# Recognition of an Arabidopsis oligoribonuclease by a helical minibinder

A tryptophan on a helix of the target, oligoribonuclease from Arabidopsis thaliana, was the landmark of this site. Its broad indole ring shared the surface with histidines, acidic strand residues and a lysine-bearing loop.

Target sequence: MNKLSNAFSVLAFADEDAPMASSSSTGKQEESVNGSLEDGDYKQPLVWIDLEMTGLNVEVDRILEIACIITNGDLTQSVEGPDLVVRQTKDCLDKMDDWCQTHHGASGLTKKVLLSAITEREAEQKVIEFVKKHVGSGNPLLAGNSVYVDFLFLKKYMPELAALFPHILVDVSSVKALCARWFPIERRKAPAKKNNHRAMDDIRESIKELKYYKKTIFKARR

Starting binder, 63 residues: MPTEKGRNLALLASKYALSPDNEESREMAELTVKLMKKDGLTKEEIKELAEEYGVDVLYEFIK

The predicted pose of the binder on its target:
């Protein structure tokens, strides 16, 4: 079976699916490999992770989805990594409070979790492989929206992945909070998020928001 | 001062990007405000959380 999971999944696959000749895998795919991905070395890399979880209490809640994108520090280059739905039991999902049951039911994530064959450990390993491939010798910082919560879950449930990151976080919610206090007009003009119900889409929106702040409230020329 | 449950609801709404452009988001926003009021948050506290977490869709359901 040729695989398709080459680029974004951990790969332990044999892939004889030749590179699709036209892999004009439209839209987005990651950026072109020329230059942007020089030997997997992103300058001052940011590793963006978003988790979907059964709730916010790391002592009892579990990871349902993990998605990852890597960017350079300037946010001009990116590569999309895995977006993995993690298997959890029906009993685990049934213990979610009403808010989370409603949200994950409406997004379709609850059904995907019950159908997934991917364990937490397998998901962790696939994300580690992706990060190491693209970070190279860089010292990545973990990035995201309110990402301190995600880091708590990673430290408990995916500790080898968490160990790749120092405790300095690039949290868009902190930049948002400062923008609201110092530049309230610009805060209100920030792009509205589109509710896409999935972790990868949430990462894309967080990066878009940080680009807006970089352009709008930080000095030009970085 | 907002309660811990109120802050957690605002955090969930923010992390899951509730927006006014989506009917499901609007339903979740209404539920969020209802739960915050049930937990004792005032209208002003709910507005503060909506602004701080960037979940403006909550304003539609505060009043």
């Amino acid at each position: 079976m040729n695989k398709l999971s080459n680029a974004f999944s951990v790969l332990a696959f044999a892939d004889e699916d030749a590179p699709m000749a036209s892999s004009s895998s439209t839209g987005k795919q990651e950026e072109s490999v020329n230059g942007s991905l020089e030997d997997g070395d992103y300058k001052q890399p940011l590793v963006w992770i978003d988790l979907e979880m059964t709730g916010l209490n790391v002592e009892v809640d579990r990871i349902l989805e993990i998605a990852c994108i890597i960017t350079n520090g300037d946010l001009t280059q990116s590569v999309e990594g895995p977006d993995l739905v993690v298997r959890q039991t029906k009993d685990c999902l049934d213990k979610m409070d009403d808010w989370c049951q409603t949200h994950h039911g409406a997004s379709g994530l609850t059904k995907k979790v019950l159908l997934s064959a991917i364990t937490e450990r397998e998901a962790e390993q696939k994300v580690i492989e992706f990060v190491k491939k693209h970070v190279g010798s860089g010292n990545p910082l973990l990035a995201g929206n309110s990402v301190y919560v995600d880091f708590l879950f990673l430290k408990k449930y995916m500790p080898e992945l968490a160990a790749l990151f120092p405790h300095i976080l690039v949290d868009v919610s902190s930049v948002k909070a400062l923008c609201a206090r110092w530049f309230p007009i610009e805060r209100r003009k920030a792009p509205a998020k589109k509710n896409n119900h999935r972790a990868m889409d949430d990462i894309r929106e967080s990066i878009k928001e940080l680009k807006y702040y970089k352009k709008t409230i930080f000095k030009a020329r970085r | 001062m907002p309660t811990e449950k109120g802050r957690n609801l605002a955090l969930l709404a923010s992390k899951y990007a509730l927006s006014p452009d989506n009917e499901e988001s609007r339903e979740m926003a209404e539920l969020t405000v209802k739960l915050m009021k049930k937990d004792g948050l005032t209208k002003e506290e709910i507005k503060e959380l909506a602004e701080e977490y960037g979940v403006d869709v909550l304003y539609e359901f505060i009043k």

All structures and effects on binding described here were a prediction model's presumably sensible estimates, and none was measured.

Initially, binder L9, L12, Y16, M28, L31 and L35 gathered around target W99, and binder T32 hydrogen-bonded to it. Binder K15 formed salt bridges with target D50 and D150. Each mutant was made from the best binder so far, called the reference.

## 1. L12F/E27K

L12F/E27K ranked worse than the starting design. F12 kept the leucine's contacts with target L56 and W99 and added G55 and C100, but binder Y16 left target H103 and H104. Position 27 had no stable contact in either form. The larger ring may have displaced Y16, although the mutations were not separated.

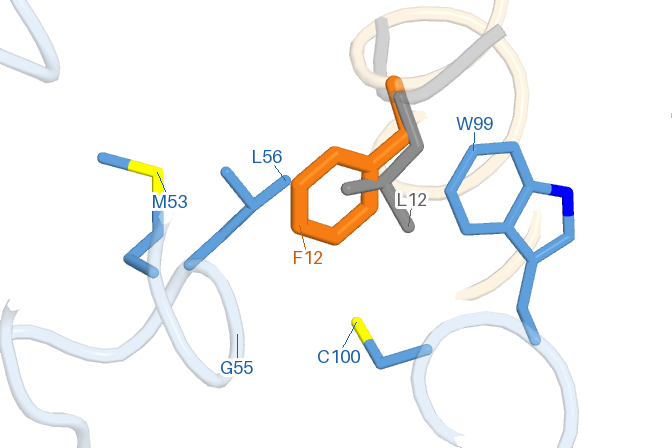
L12F near target L56, W99 and C100, with the old side chain gray, the new one orange and target residues blue. Here and below, any dashes link polar atoms that lie close in one sampled model; a bond that most other predictions lack is treated as absent in the text.

## 2. S25L

S25L was predicted to be deleterious. The serine's hydrogen bond to target N195 gave way to leucine packing against target H197, which lost its hydrogen bond with binder E24. This polar loop probably suited a polar partner better.

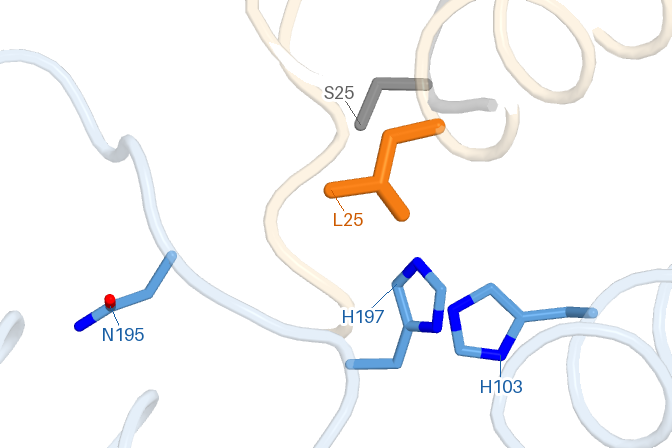
S25L beside target H103, N195 and H197.

## 3. A13I

Predicted affinity decreased with A13I. Isoleucine rested against target W99, which alanine had only grazed, but binder K15 lost its salt bridge to target D50 and binder Y16 its packing against target E52. The extra bulk may have changed how the first helix sat.

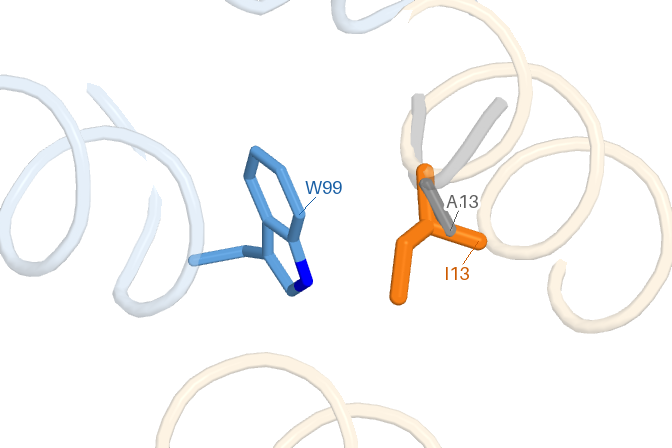
A13I next to target W99.

## 4. T32F

T32F ranked far worse. Threonine had hydrogen-bonded to target W99, whereas the mutant could not be placed reliably on the target. Phenylalanine lacks a hydroxyl and needs much more room, and either difference could have been responsible.

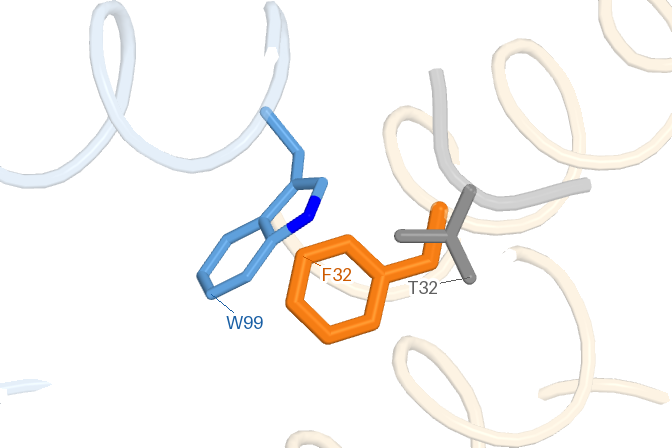
T32F with target W99.

## 5. L18T/Y53D

Together, L18T/Y53D were predicted to be harmful. Unlike the marginally engaged leucine, T18 lay against target K193 and bonded to its backbone, while binder position 53 still only skimmed target K176. Binder Y16 lost target H104, and binder S25 lost target N195. These mixed changes offered no clear explanation.

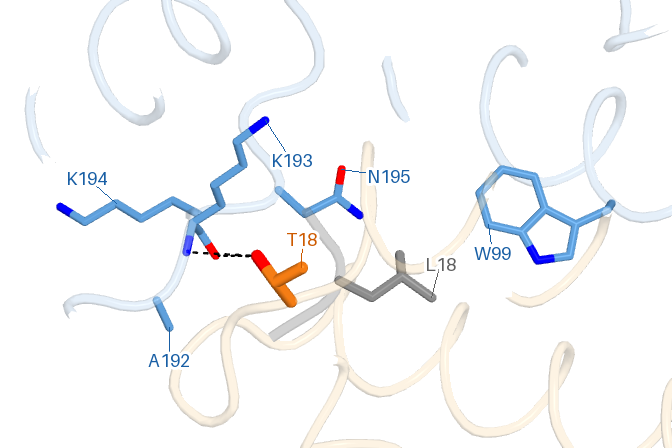
L18T with target W99 and A192 through N195.

## 6. S14N

S14N was predicted to be neutral and was not retained. Asparagine reached far enough to hydrogen-bond to target K176, which serine had scarcely contacted. Binder S19 engaged the target's K193 loop as binder S25 released target N195, so gains and losses may have balanced.

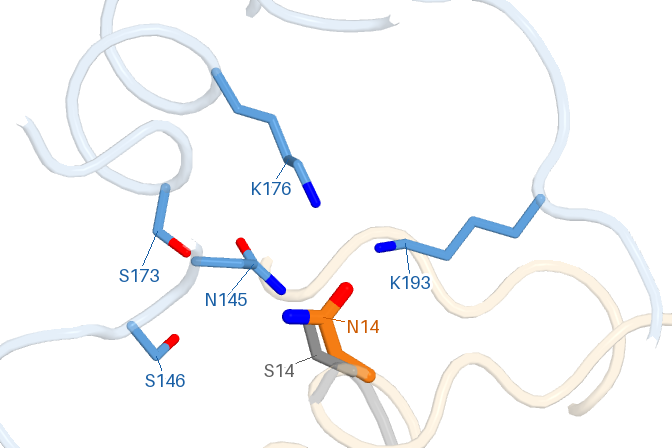
S14N among target N145, K176 and K193.

## 7. Y16Q/S19K

Y16Q/S19K ranked about the same, leaving the starting design as the reference. Q16 preserved the tyrosine's packing against target W99 and H103 and hydrogen-bonded to target E52 and H103. K19 stretched along target K193 to N195, where serine had made little contact. These gains may have offset losses that included the salt bridge from binder K15 to target D50.

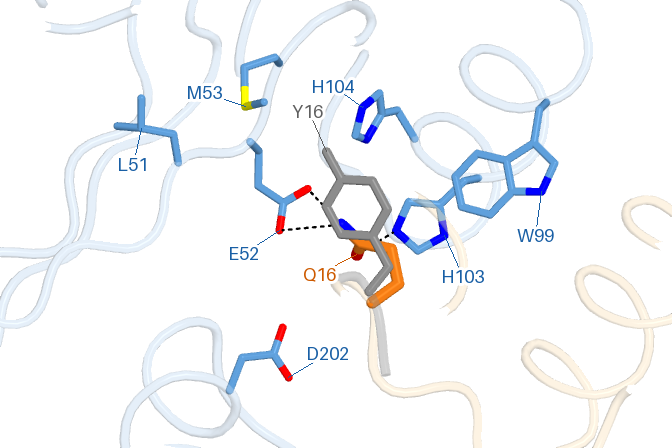
Y16Q among target E52, M53, W99 and H103.

## 8. E24F

Predicted affinity increased slightly with E24F, and this mutant became the reference. Glutamate had hydrogen-bonded to target H197, whereas phenylalanine settled against target H103 and A106. A histidine ring and an alanine methyl group plausibly made a good seat for an aromatic side chain. Binder S19 also gained a bond to the backbone of target K193, while binder S25 lost its bond to target N195.

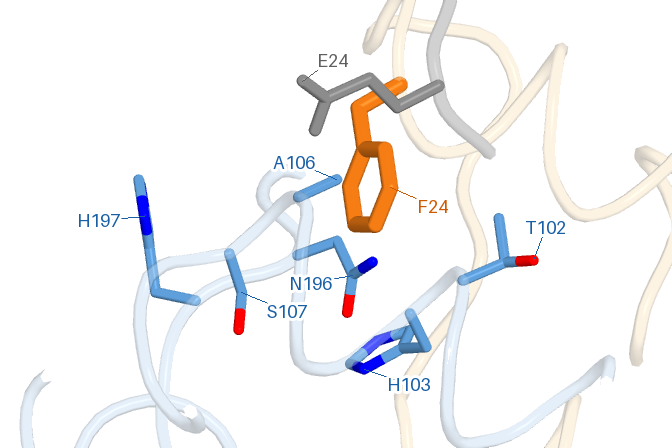
E24F near target H103, A106 and H197.

## 9. M28D

M28D was predicted to be strongly deleterious. Methionine had spanned target W99, T102 and H103, but aspartate yielded no trustworthy model of the complex. A short, charged side chain would presumably fill this space poorly and be costly to remove from water.

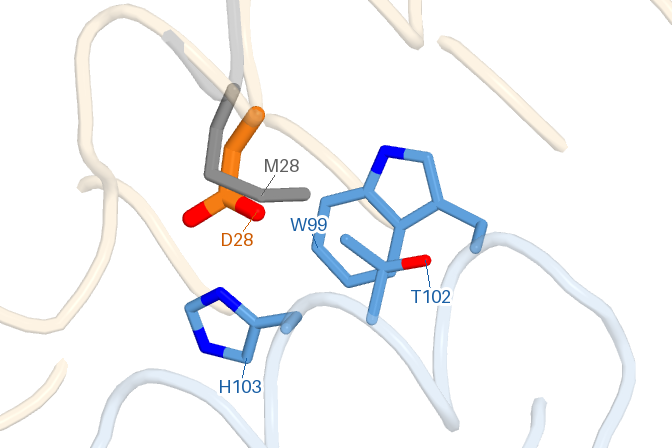
M28D with target W99, T102 and H103.

## 10. L12I/A13L

L12I/A13L ranked far below the reference. I12 still met target L56 and W99, and L13 added packing against W99, but binder Y16 lost target H104 and its bond to the backbone of target M53. As with A13I, crowding beside the tryptophan was a possible cause, though the altered branching at position 12 could also have mattered.

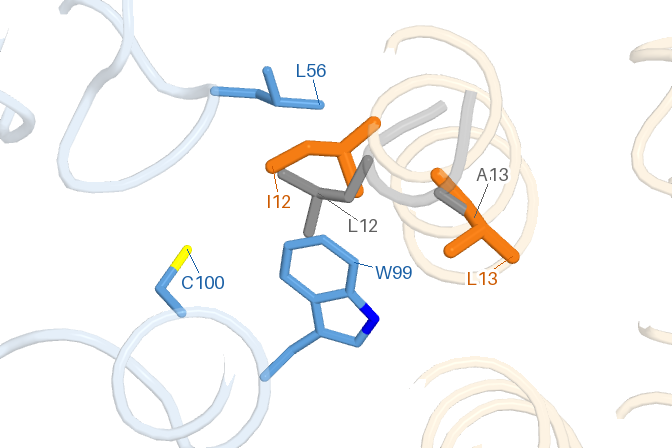
L12I/A13L beside target L56, W99 and C100.

## 11. K15I/L35I

Predicted affinity decreased sharply with K15I/L35I. The lysine's salt bridges to target D50 and D150 were replaced by nonpolar contact with target V149, and I35 largely withdrew from target W99. Leaving the acidic pair without a counter-charge was a likely cost, but its share could not be isolated here.

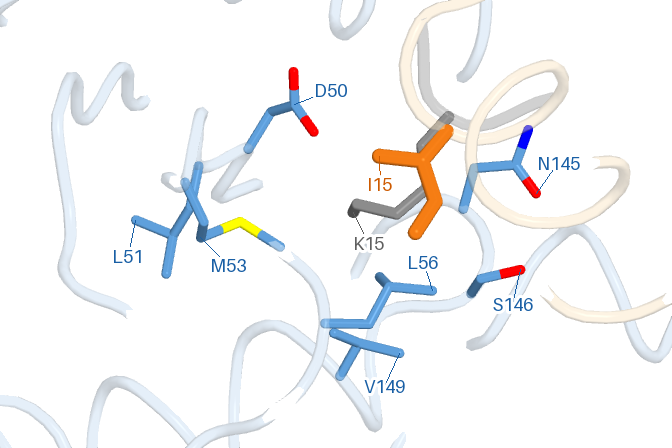
K15I near target D50, M53 and V149.

## 12. K15N

K15N alone was predicted to be very harmful. Asparagine hydrogen-bonded to target S146, but the salt bridges to target D50 and D150 disappeared and the binder moved on the surface. Polarity alone seemed insufficient at a position that called for reach and positive charge.

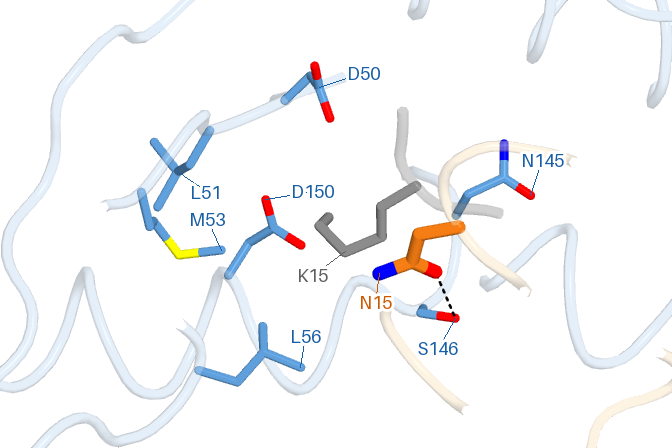
K15N with target D50, S146 and D150.

## 13. K15R/M28Q

K15R/M28Q was predicted to be harmless, with no clear gain, and was not carried forward. Arginine maintained the salt bridges to target D50 and D150 and bonded to the target backbone at L51, N145 and S146. Glutamine covered target W99, T102 and H103 as methionine had, adding a bond to the W99 backbone. Each apparently preserved what mattered: a long cation at 15 and a long, uncharged side chain at 28.

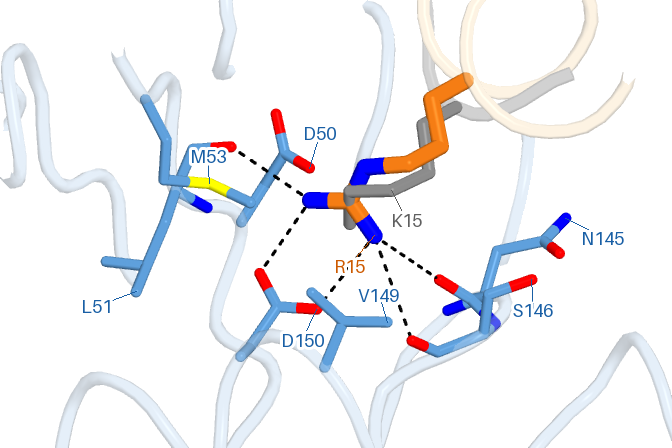
K15R among target D50, L51, N145, S146 and D150.

## 14. M1G/G54I

M1G/G54I ranked better, and both mutations joined E24F in the reference. Binder G54 had only brushed target R187, whereas I54 nestled against target K176, A177 and R187 and bonded to K176 through its backbone. Binder D56 also gained a salt bridge to target R187.

The hydrocarbon stems of lysine and arginine can support nonpolar packing despite their charged tips. Since binder position 1 made no lasting contact before or after, G54I was the likelier contributor, although it was not tested alone.

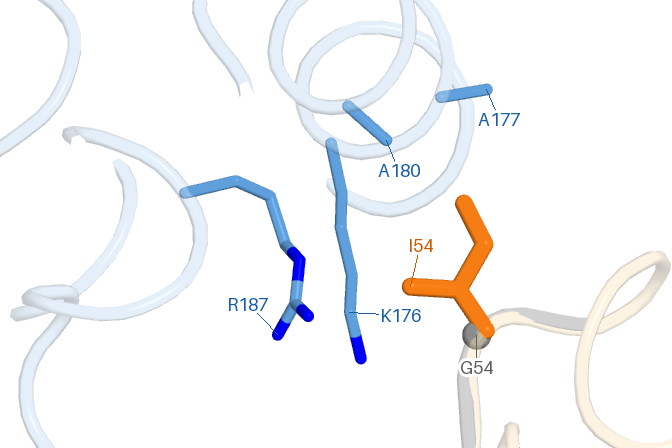
G54I near target K176, A177, A180 and R187, with the old binder superimposed on the new pose.

## 15. A17N/S25D

A17N/S25D was predicted to be slightly beneficial and became the reference. D25 turned the serine's glancing contact with target K193 into packing and a salt bridge. N17 remained peripheral, like the alanine, while the backbone of binder K15 gained a bond to target N145. Charge pairing could explain why aspartate suited this position where leucine had not, but the accompanying mutation and changed reference left that uncertain.

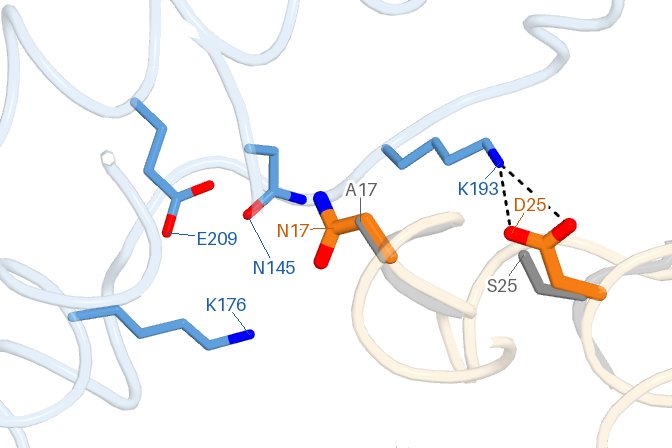
A17N/S25D with target N145, K176, K193 and E209.

## 16. S14Y/N17K

S14Y/N17K ranked worse and was discarded. Both positions had been at the fringe of the interface. Y14 now hydrogen-bonded to target N145 and S173, while K17 bonded to target S206 and paired with E209. Binder K15 lost its packing against target S146, and binder N22 its bond to the backbone of target K194. The contacts did not reveal why the gains failed to compensate.

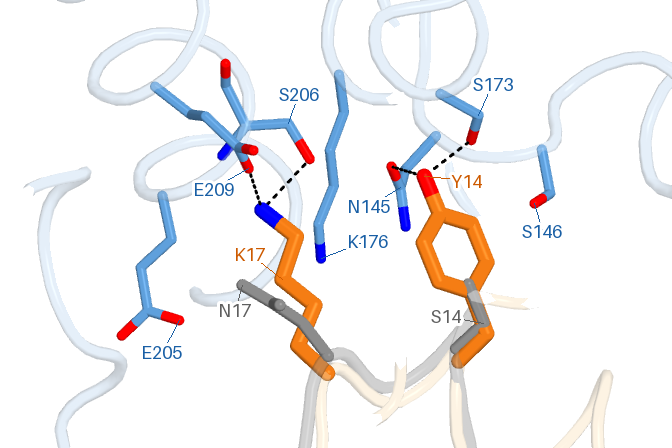
S14Y/N17K among target N145, S173, S206 and E209.

## The resulting binder

The best design carried M1G/A17N/E24F/S25D/G54I. It ranked far better than the start, and its interface was predicted with confidence.

Final sequence: GPTEKGRNLALLASKYNLSPDNEFDREMAELTVKLMKKDGLTKEEIKELAEEYIVDVLYEFIK

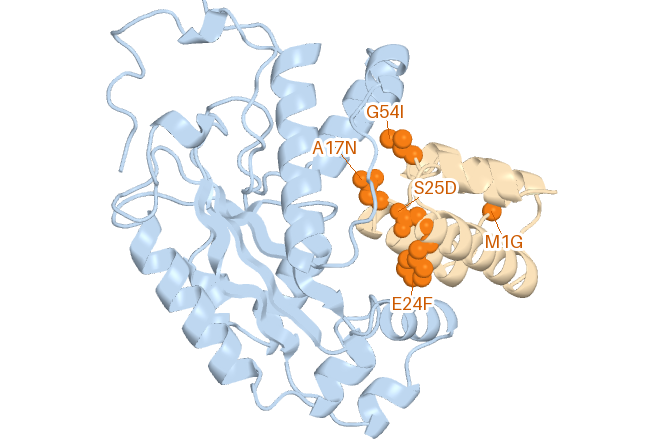
The whole final complex, with the target pale blue, the binder pale orange and side chains that differ from the start as orange spheres.

## What the predictions favored

At the core, the predictions favored a close fit around target W99 and L56, supplied by binder L9, L11, L12, Y16 and L35, with a small hydrogen-bonding threonine at 32. Binder position 15 called for a long, positive side chain facing target D50 and D150, and position 28 for a long, uncharged one. Arginine at 15 and glutamine at 16 or 28 were tolerated within double mutants.

Around that core, the preferred binders had an aromatic ring at 24 against target H103 and A106, an acid at 25 facing target K193, and a branched nonpolar residue at 54 beside target K176, A177 and R187, with binder D56 pairing with that arginine.

The predictions argued against removing the charge at binder position 15, placing a short acid at 28 or a large ring at 32, and adding bulk at 12 or 13. Extra contacts alone were a poor guide, because several mutants made new ones while disturbing those already in place.